How do you cover a largely hydrophobic helical surface while satisfying the charged and polar side chains scattered along it? That is the problem posed by this site on an alkyl sulfatase dimerisation domain-containing protein from unclassified Acidobacteriota.

Target sequence: MFTIDAMPGLQAPFRSLYDRSLDAAHAARPLAELLHDNFIPASLRDTPKAVLPYLIARDTFVQRLYAEHAGYWQANGEGVENFTRAEWALALDELGGHSEDSFRRTADRLEQRGDAALAFRVAELGLARYPNSVALLRSRARALTTLSQINSQMNPFRFIVYSEWSGKALAPVSPQ

Starting minibinder, with three helices and 73 residues: MSFSSFISDFDRILSDFAFRILRYDDDDDDDDDYLREVWDDFVASLEELFRSIDKDHPEARRFFELILFFFLQ

The two are predicted to dock like this:
């Protein structure tokens, strides 16, 4: 429950997250690896009222801390170049031999394997190249539904985002 | 308000909240007023954000409303 009673129990978890994230930044650990830890400090076990506030703020806190201490660029040079979705989609389209079905098959295979976030991204990149593809729209919608479901308890921030996107993912394609 | 603007404001409100809690000096018992101020500012910011999100984003609005109900204790 997200109430003022949570406040005394939040400092130790955020201190742990801060120290862990600062150490990671100093060690040049990629931000994405740090976020994928889904870190739950042991101090939360004793303060169940702090769990929801921690979970909803965890990723935003890590990202802001990393931006302040690591700047624009990630370890190993990630971020030195920035590409639009259309530019990444072009590269993947070349790799797949200019095939809408290559995007669709890849997205569906990734979701079957349990990688719904990657499935969503591949479907989005495919839609940047083939914007009227009903098959890719369906692949994206399926992945967004899965993402909403799997984040519903452990990542409330992502749950809000994916729930909203999922509700709009099957908007009708223009008649023709 | 666009959904991107909502997400950006929500992200900023959450990270500000977390940084202010981190700066709380636990060794000073007089800092209960500080934590109450942090809480009050956080709730006010969330209420303002809720008032600005429009009906074009029904899932985000519904979930955010549930969060606010829990804050109104």
């Amino acid at each position: 429950m997200f109430t003022i009673d949570a406040m005394p129990g939040l400092q130790a978890p955020f201190r742990s997250l801060y120290d862990r994230s600062l150490d990671a930044a100093h060690a040049a650990r990629p931000l994405a690896e740090l976020l994928h830890d889904n870190f739950i400090p042991a101090s939360l076990r004793d303060t169940p009222k702090a769990v929801l506030p921690y979970l909803i703020a965890r990723d935003t806190f890590v990202q802001r801390l990393y931006a302040e201490h690591a700047g624009y660029w990630q370890a190993n040079g990630e971020g030195v170049e920035n590409f639009t979705r259309a530019e990444w989609a072009l590269a993947l389209d070349e790799l797949g031999g200019h095939s809408e079905d290559s995007f669709r098959r890849t997205a569906d295979r990734l979701e079957q394997r349990g990688d719904a976030a990657l499935a969503f991204r591949v479907a989005e990149l495919g839609l940047a190249r083939y914007p009227n593809s009903v098959a890719l729209l369906r692949s994206r919608a399926r992945a967004l539904t899965t993402l909403s479901q799997i984040n519903s308890q452990m990542n409330p921030f992502r749950f809000i985002v994916y729930s909203e996107w999922s509700g709009k993912a099957l908007a009708p394609v223009s008649p023709q | 308000m666009s959904f991107s603007s909502f997400i950006s404001d929500f992200d900023r409100i959450l990270s500000d909240f977390a940084f202010r809690i981190l700066r709380y000096d636990d060794d000073d018992d007089d800092d209960d007023d500080y934590l109450r101020e942090v809480w009050d500012d956080f709730v006010a910011s969330l209420e303002e954000l809720f008032r600005s999100i429009d009906k074009d984003h029904p899932e985000a609005r519904r979930f955010f409303e549930l969060i606010l109900f829990f804050f109104l204790q």

All structures and binding effects here are computed, not measured. Each mutant is made from the baseline, meaning the best design so far, and its replacements carry forward only if it improves on that baseline.

F3L, in the binder's first helix, is a predicted regression from the baseline. Phe3 lies against target Val161, Glu164 and Trp165, whereas leucine reaches only Glu164. The smaller side chain probably cannot span this patch.

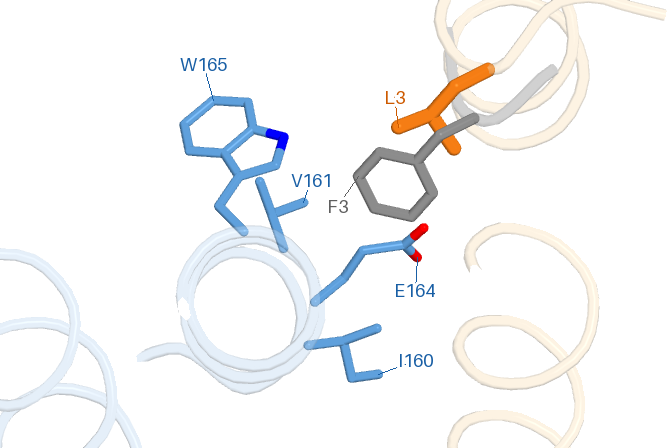
F3L beside target Val161, Glu164 and Trp165, with the old side chain gray, the new one orange and target residues blue. Here and below, any dashes link polar atoms that lie close in one sampled model; the description keeps to bonds found in a majority of the models.

Introduced at the same position, F3M is a modelled setback for binding. Methionine also keeps only target Glu164, and binder His57 loses its hydrogen bond to that residue. A flexible hydrophobic chain seems a poor substitute for a flat ring here.

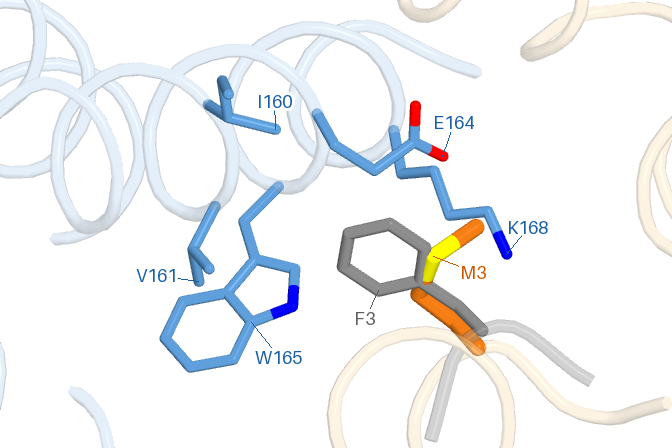
F3M with target Val161, Glu164, Trp165 and Lys168.

The F63W mutant is expected to leave the binder about as able to bind. In the third helix, Phe63 rests on target Phe159 and Ile160, while tryptophan only grazes Ile160 and Glu164. New contacts elsewhere, including binder Phe70 against target Leu52, may compensate.

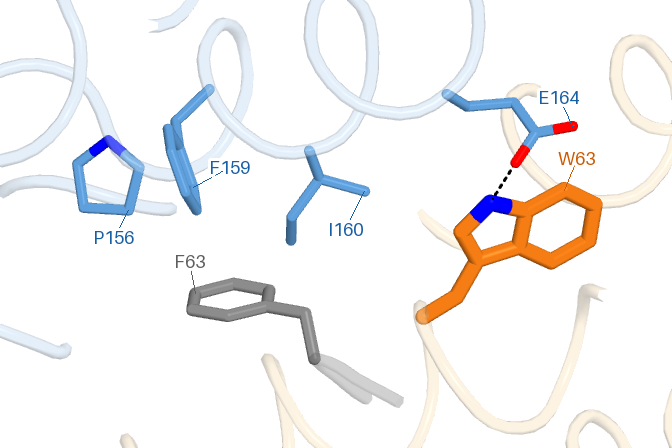
F63W near target Phe159, Ile160 and Glu164.

Under E59G, the predicted interface becomes neither stronger nor weaker. Binder Glu59, in the third helix, meets target Glu164 through packing and a backbone hydrogen bond. Glycine gives up most of this, suggesting that the contact contributes little.

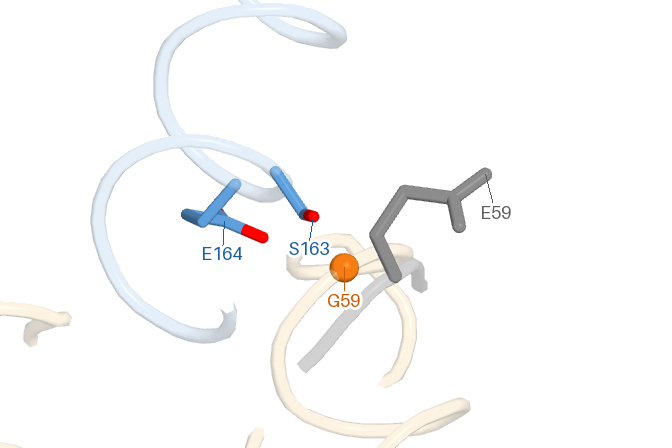
E59G beside target Ser163 and Glu164.

By the model's reckoning, the D11Y, A18N and I21G mutant is a far weaker binder. In the baseline's first helix, Asp11 touches target Thr60 and Phe157, Ala18 faces Phe14 and Phe61, and Ile21 covers Met7, Leu10, Gln11 and Phe14. The mutant cannot be placed reliably. A polar amide among aromatics and the loss of isoleucine's bulk are plausible costs, but neither is isolated.

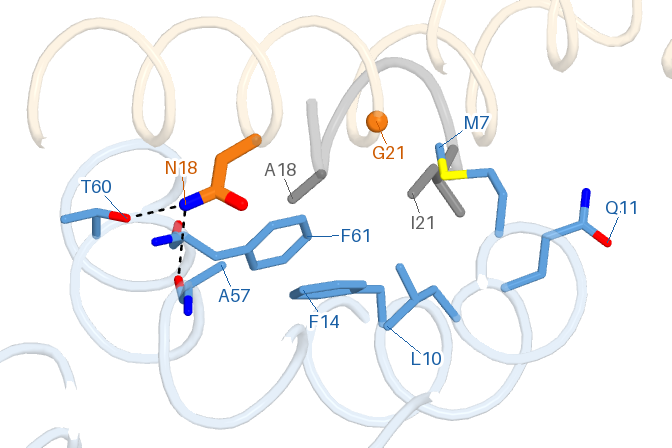
A18N and I21G among target Met7, Leu10, Phe14 and Phe61.

F3I with F63I is a computed step back from the baseline. Binder Ile3 makes no lasting contact with the patch that Phe3 covered, and position 63 trades target Phe159 for Glu164 while keeping Ile160. This fits a preference for a ring at position 3, although both replacements could contribute.

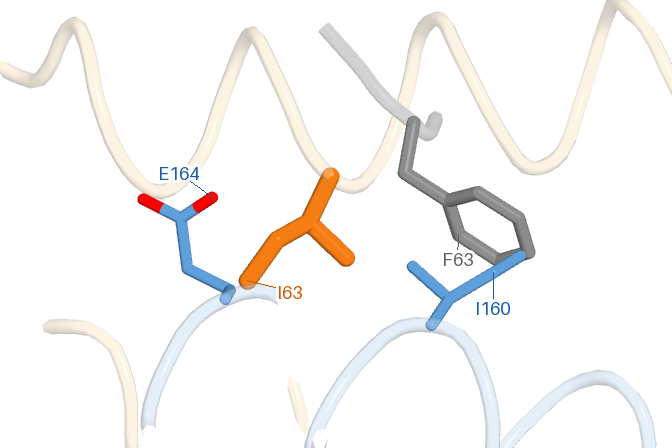
F63I with target Ile160 and Glu164, the old binder overlaid on the new pose.

Introduced together, I7M, A18Y and W39V are a large predicted setback. Binder Ile7 normally meets target Phe157 and Val161, and Trp39, in the second helix, covers target Phe2, Thr3, Ile4 and Met7. No dependable pose emerges, but valine may leave that patch bare, and tyrosine may not fit where binder Ala18 sits.

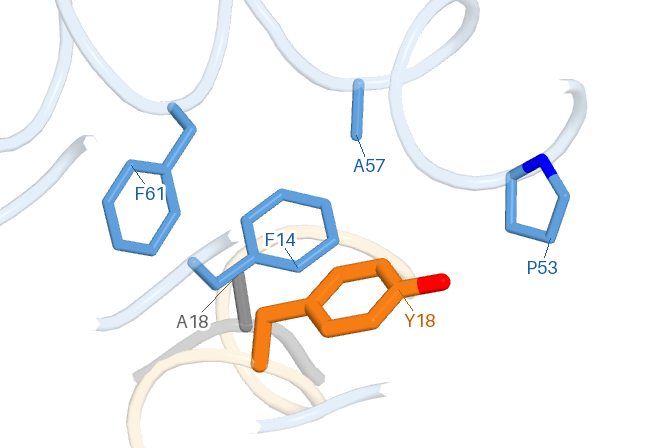
A18Y among target Phe14, Pro53, Ala57 and Phe61.

The Y24W mutant is predicted to bind better, and it becomes the baseline. In the loop after the first helix, Tyr24 leans on target Gln11 and makes a backbone hydrogen bond with it. Tryptophan keeps the bond and reaches target Pro8, while binder Ile21 gains a backbone hydrogen bond to Gln11. The broader indole probably suits the proline ring.

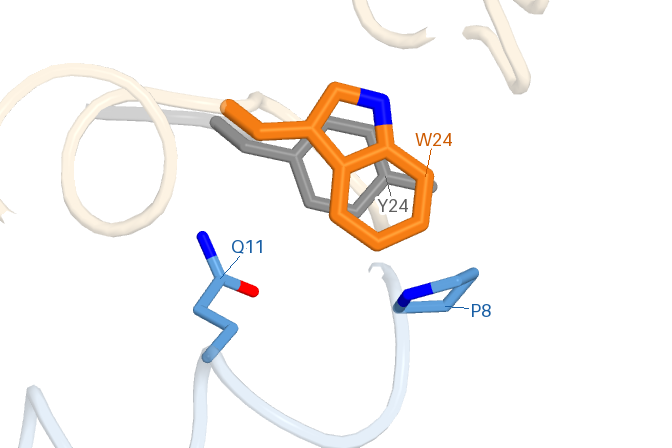
Y24W beside target Pro8 and Gln11.

Under L14A and F71Y, the modelled interface stays about as strong. Binder Ala14 still touches target Ile56, Ala57 and Phe157, as leucine did. In the third helix, Tyr71 exchanges packing against target Phe2, Pro53 and Ile56 for Leu52 and a backbone hydrogen bond with Phe2, so gains and losses may cancel.

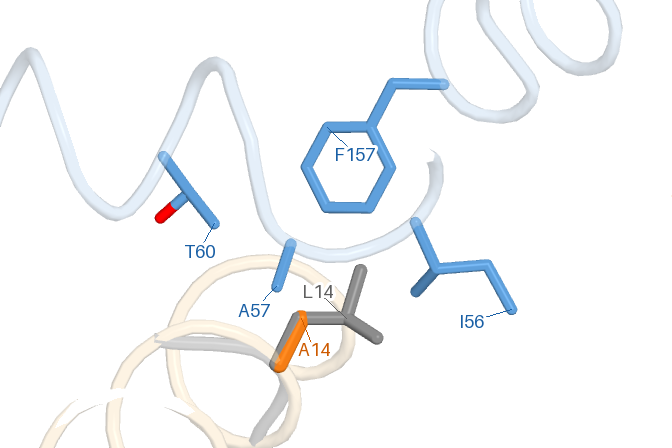
L14A facing target Ile56, Ala57, Thr60 and Phe157.

The model rates the F19L, A60V and Q73R mutant about as good a binder as the baseline. Binder Leu19 keeps target Phe61 and Arg64 but loses Leu65. Val60 adds target Ile160 while losing a backbone hydrogen bond to Glu164, and the terminal Arg73 only brushes target Met1, where glutamine packed. These look like modest trades.

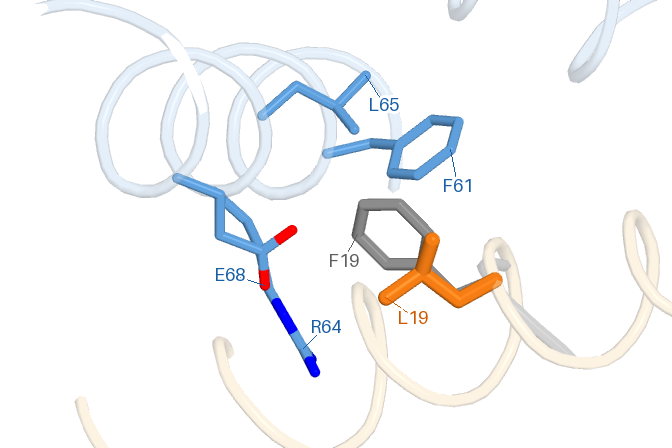
F19L with target Phe61, Arg64 and Leu65.

F19V with L22Q is a large predicted regression, with no trustworthy placement on the target. Binder Phe19 and Leu22 both cover target Phe61, and Leu22 also lies against target Arg15 and Tyr18. Shrinking one and making the other polar probably strips hydrophobic cover from this end of the first helix.

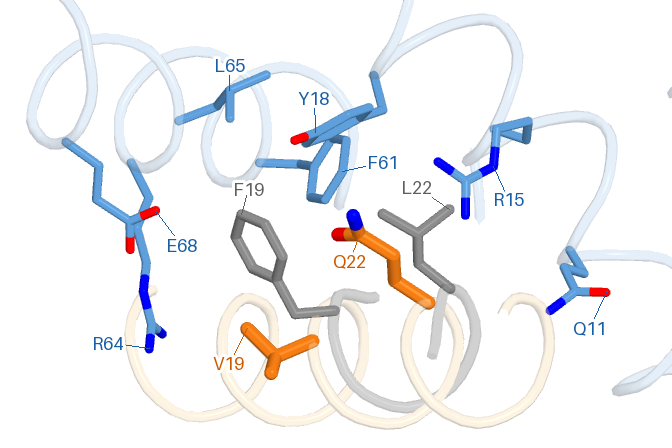
L22Q and F19V overlaid on the earlier pose, near target Arg15, Tyr18, Phe61 and Leu65.

Introduced as a set, I21T, W39Y and F70E are neutral for predicted binding. Binder Thr21 keeps target Phe14 and the backbone bond to Gln11 but loses Met7 and Leu10. Tyr39 covers the same target residues as tryptophan, while Glu70 loses a backbone bond with target Phe2. The contacts do not explain why these losses cost so little.

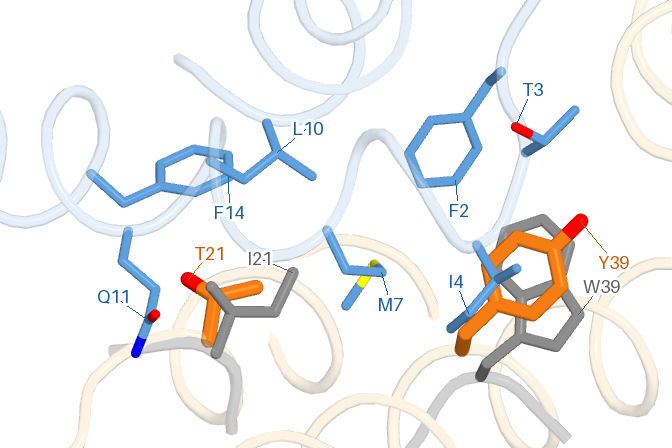
W39Y and I21T with target Phe2, Ile4, Met7, Gln11 and Phe14.

The R23G and Q73R mutant is expected to be less able to bind. Binder Arg23 only skims target Gln11 and glycine has no stable contact, while position 73 swaps packing against target Met1 for a backbone hydrogen bond. Binder Phe17 also leaves target Phe2. Since Q73R appeared in a neutral mutant, glycine loosening the first helix is a reasonable guess.

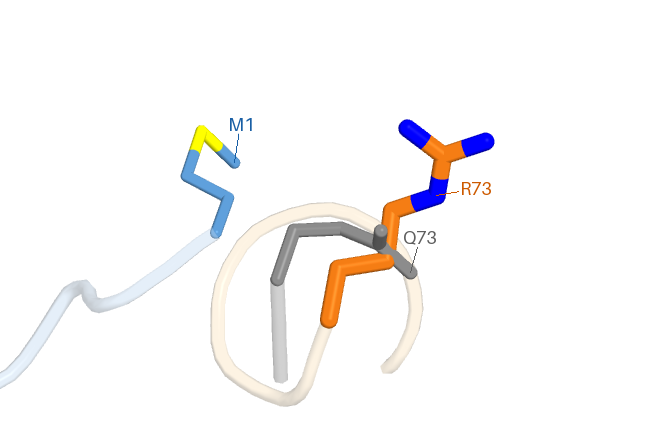
Q73R beside target Met1.

Under W39Y and F71L, the interface is predicted to become stronger, and both replacements join the baseline. Binder Tyr39 retains tryptophan's packing and adds a hydrogen bond to the backbone of target Phe2. Leu71 keeps target Phe2, Pro53 and Ile56, adding Leu52 and a backbone bond with Phe2. Both may help secure the target's N-terminus, but their shares cannot be separated.

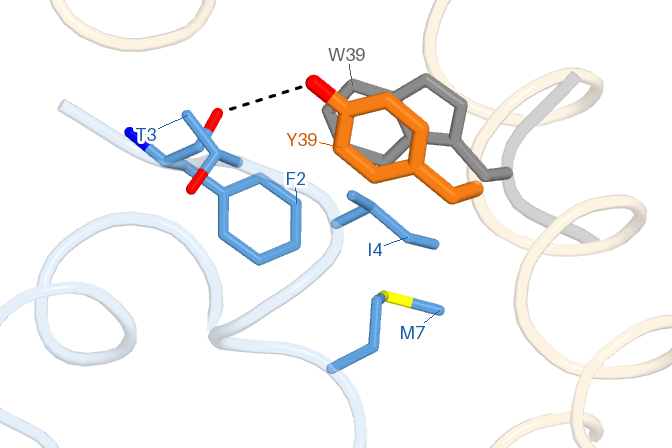
W39Y against target Phe2, Thr3, Ile4 and Met7.

By the model's reckoning, F10V gives a weaker binder than the baseline. From the first helix, Phe10 bridges target Ile56, Phe157 and Ile160, whereas valine scarcely reaches Phe157. Binder Phe6 also loses Ile160. The short side chain likely leaves a hydrophobic hollow unfilled.

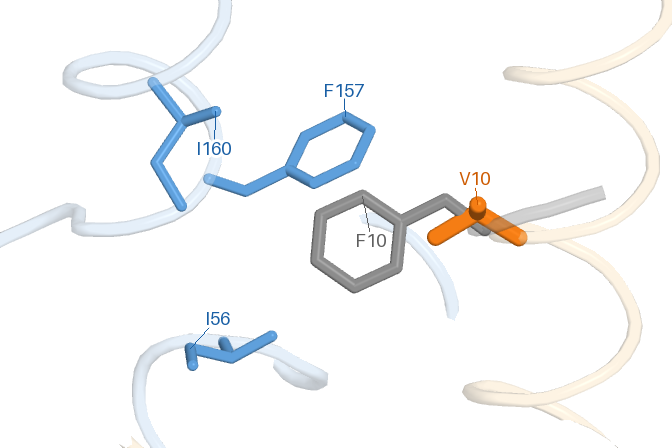
F10V facing target Ile56, Phe157 and Ile160.

S15I, F63P and F70L together are a computed improvement and are carried forward. Binder Ile15 keeps serine's packing against target Thr60 and Arg64, though the hydrogen bond to Arg64 disappears, as does binder Asp16's salt bridge. Pro63 adds target Ile160 to Phe159 and Ser163, and position 70 remains marginal. Better nonpolar fit may outweigh the lost polar bonds, but no single replacement can be credited.

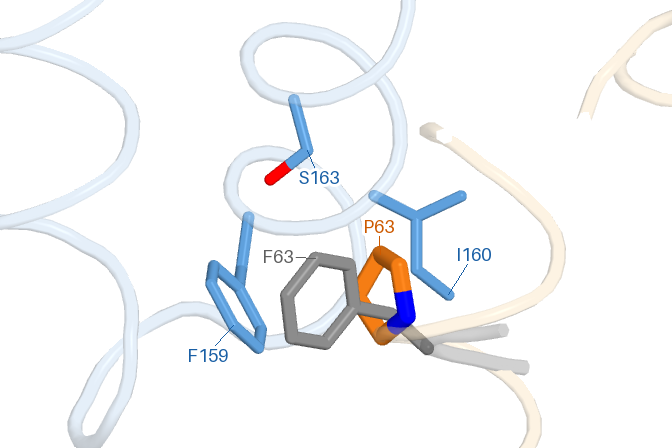
F63P with target Phe159, Ile160 and Ser163.

Introduced into this baseline, F19L and L71R are a severe setback for predicted binding. Binder Leu19 keeps target Phe61 but loses Leu65, and Arg71 abandons leucine's contacts with target Phe2, Leu52, Pro53 and Ile56. F19L was tolerated in another combination, so a charge at that hydrophobic patch is the likelier cause.

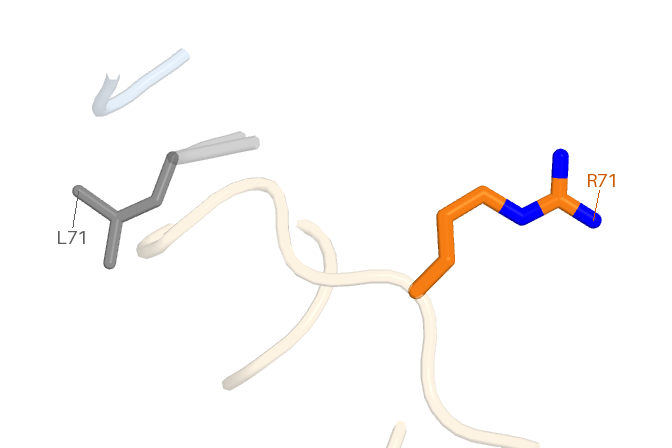
L71R, with the old binder overlaid on the new pose.

The I7V, L22E and D56Q mutant is expected to be far less able to bind, and its pose is uncertain. In the baseline, binder Ile7 touches target Phe157, loop residue Asp56 makes a backbone bond to target Lys168, and Leu22 nestles among target Phe14, Arg15, Tyr18 and Phe61. Burying a carboxylate among those rings could be costly, though the other replacements may share the blame.

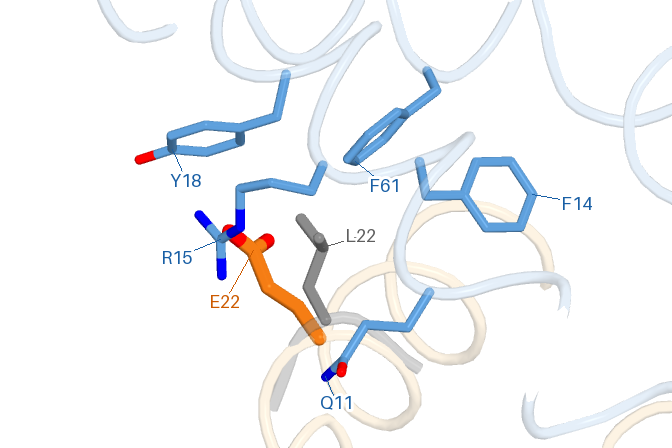
L22E overlaid on the earlier pose, among target Phe14, Arg15, Tyr18 and Phe61.

The best design overall carries S15I, Y24W, W39Y, F63P, F70L and F71L. It is predicted to bind far better than the start, with a confidently modelled interface.

Final sequence: MSFSSFISDFDRILIDFAFRILRWDDDDDDDDDYLREVYDDFVASLEELFRSIDKDHPEARRPFELILFLLLQ

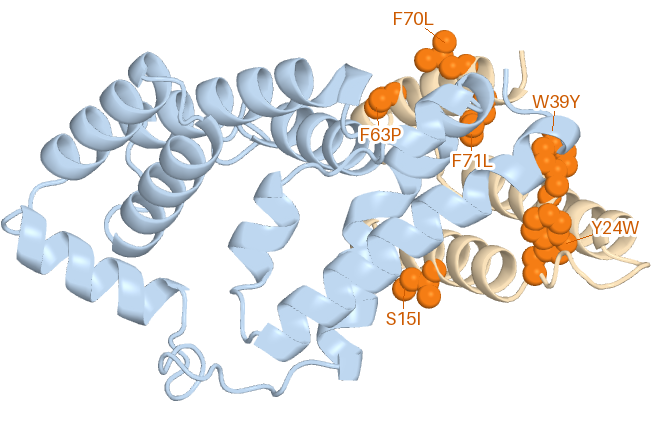
The final complex, with the target pale blue, the binder pale orange and side chains that differ from the start as orange spheres.

For this target, the predictions favor a continuous hydrophobic face on the binder's first helix. Keep phenylalanine at position 3, against target Val161 and Glu164, and at position 10, against target Ile56, Phe157 and Ile160. Just beyond that helix, tryptophan at 24 is favored beside target Pro8.

Combined replacements suggest, less directly, a small residue at binder position 18 and hydrophobic ones at 19 and 22, around target Phe14, Tyr18 and Phe61. They also support binder Tyr39 with Leu71 around target Phe2, and binder Ile15, Pro63 and Leu70 as a set. The salt bridge to target Arg64 appears dispensable. Avoid trading the rings at binder positions 3 and 10 for smaller aliphatic chains, and be wary of bulk at 18, a short side chain at 39, polarity at 22 and charge at 71.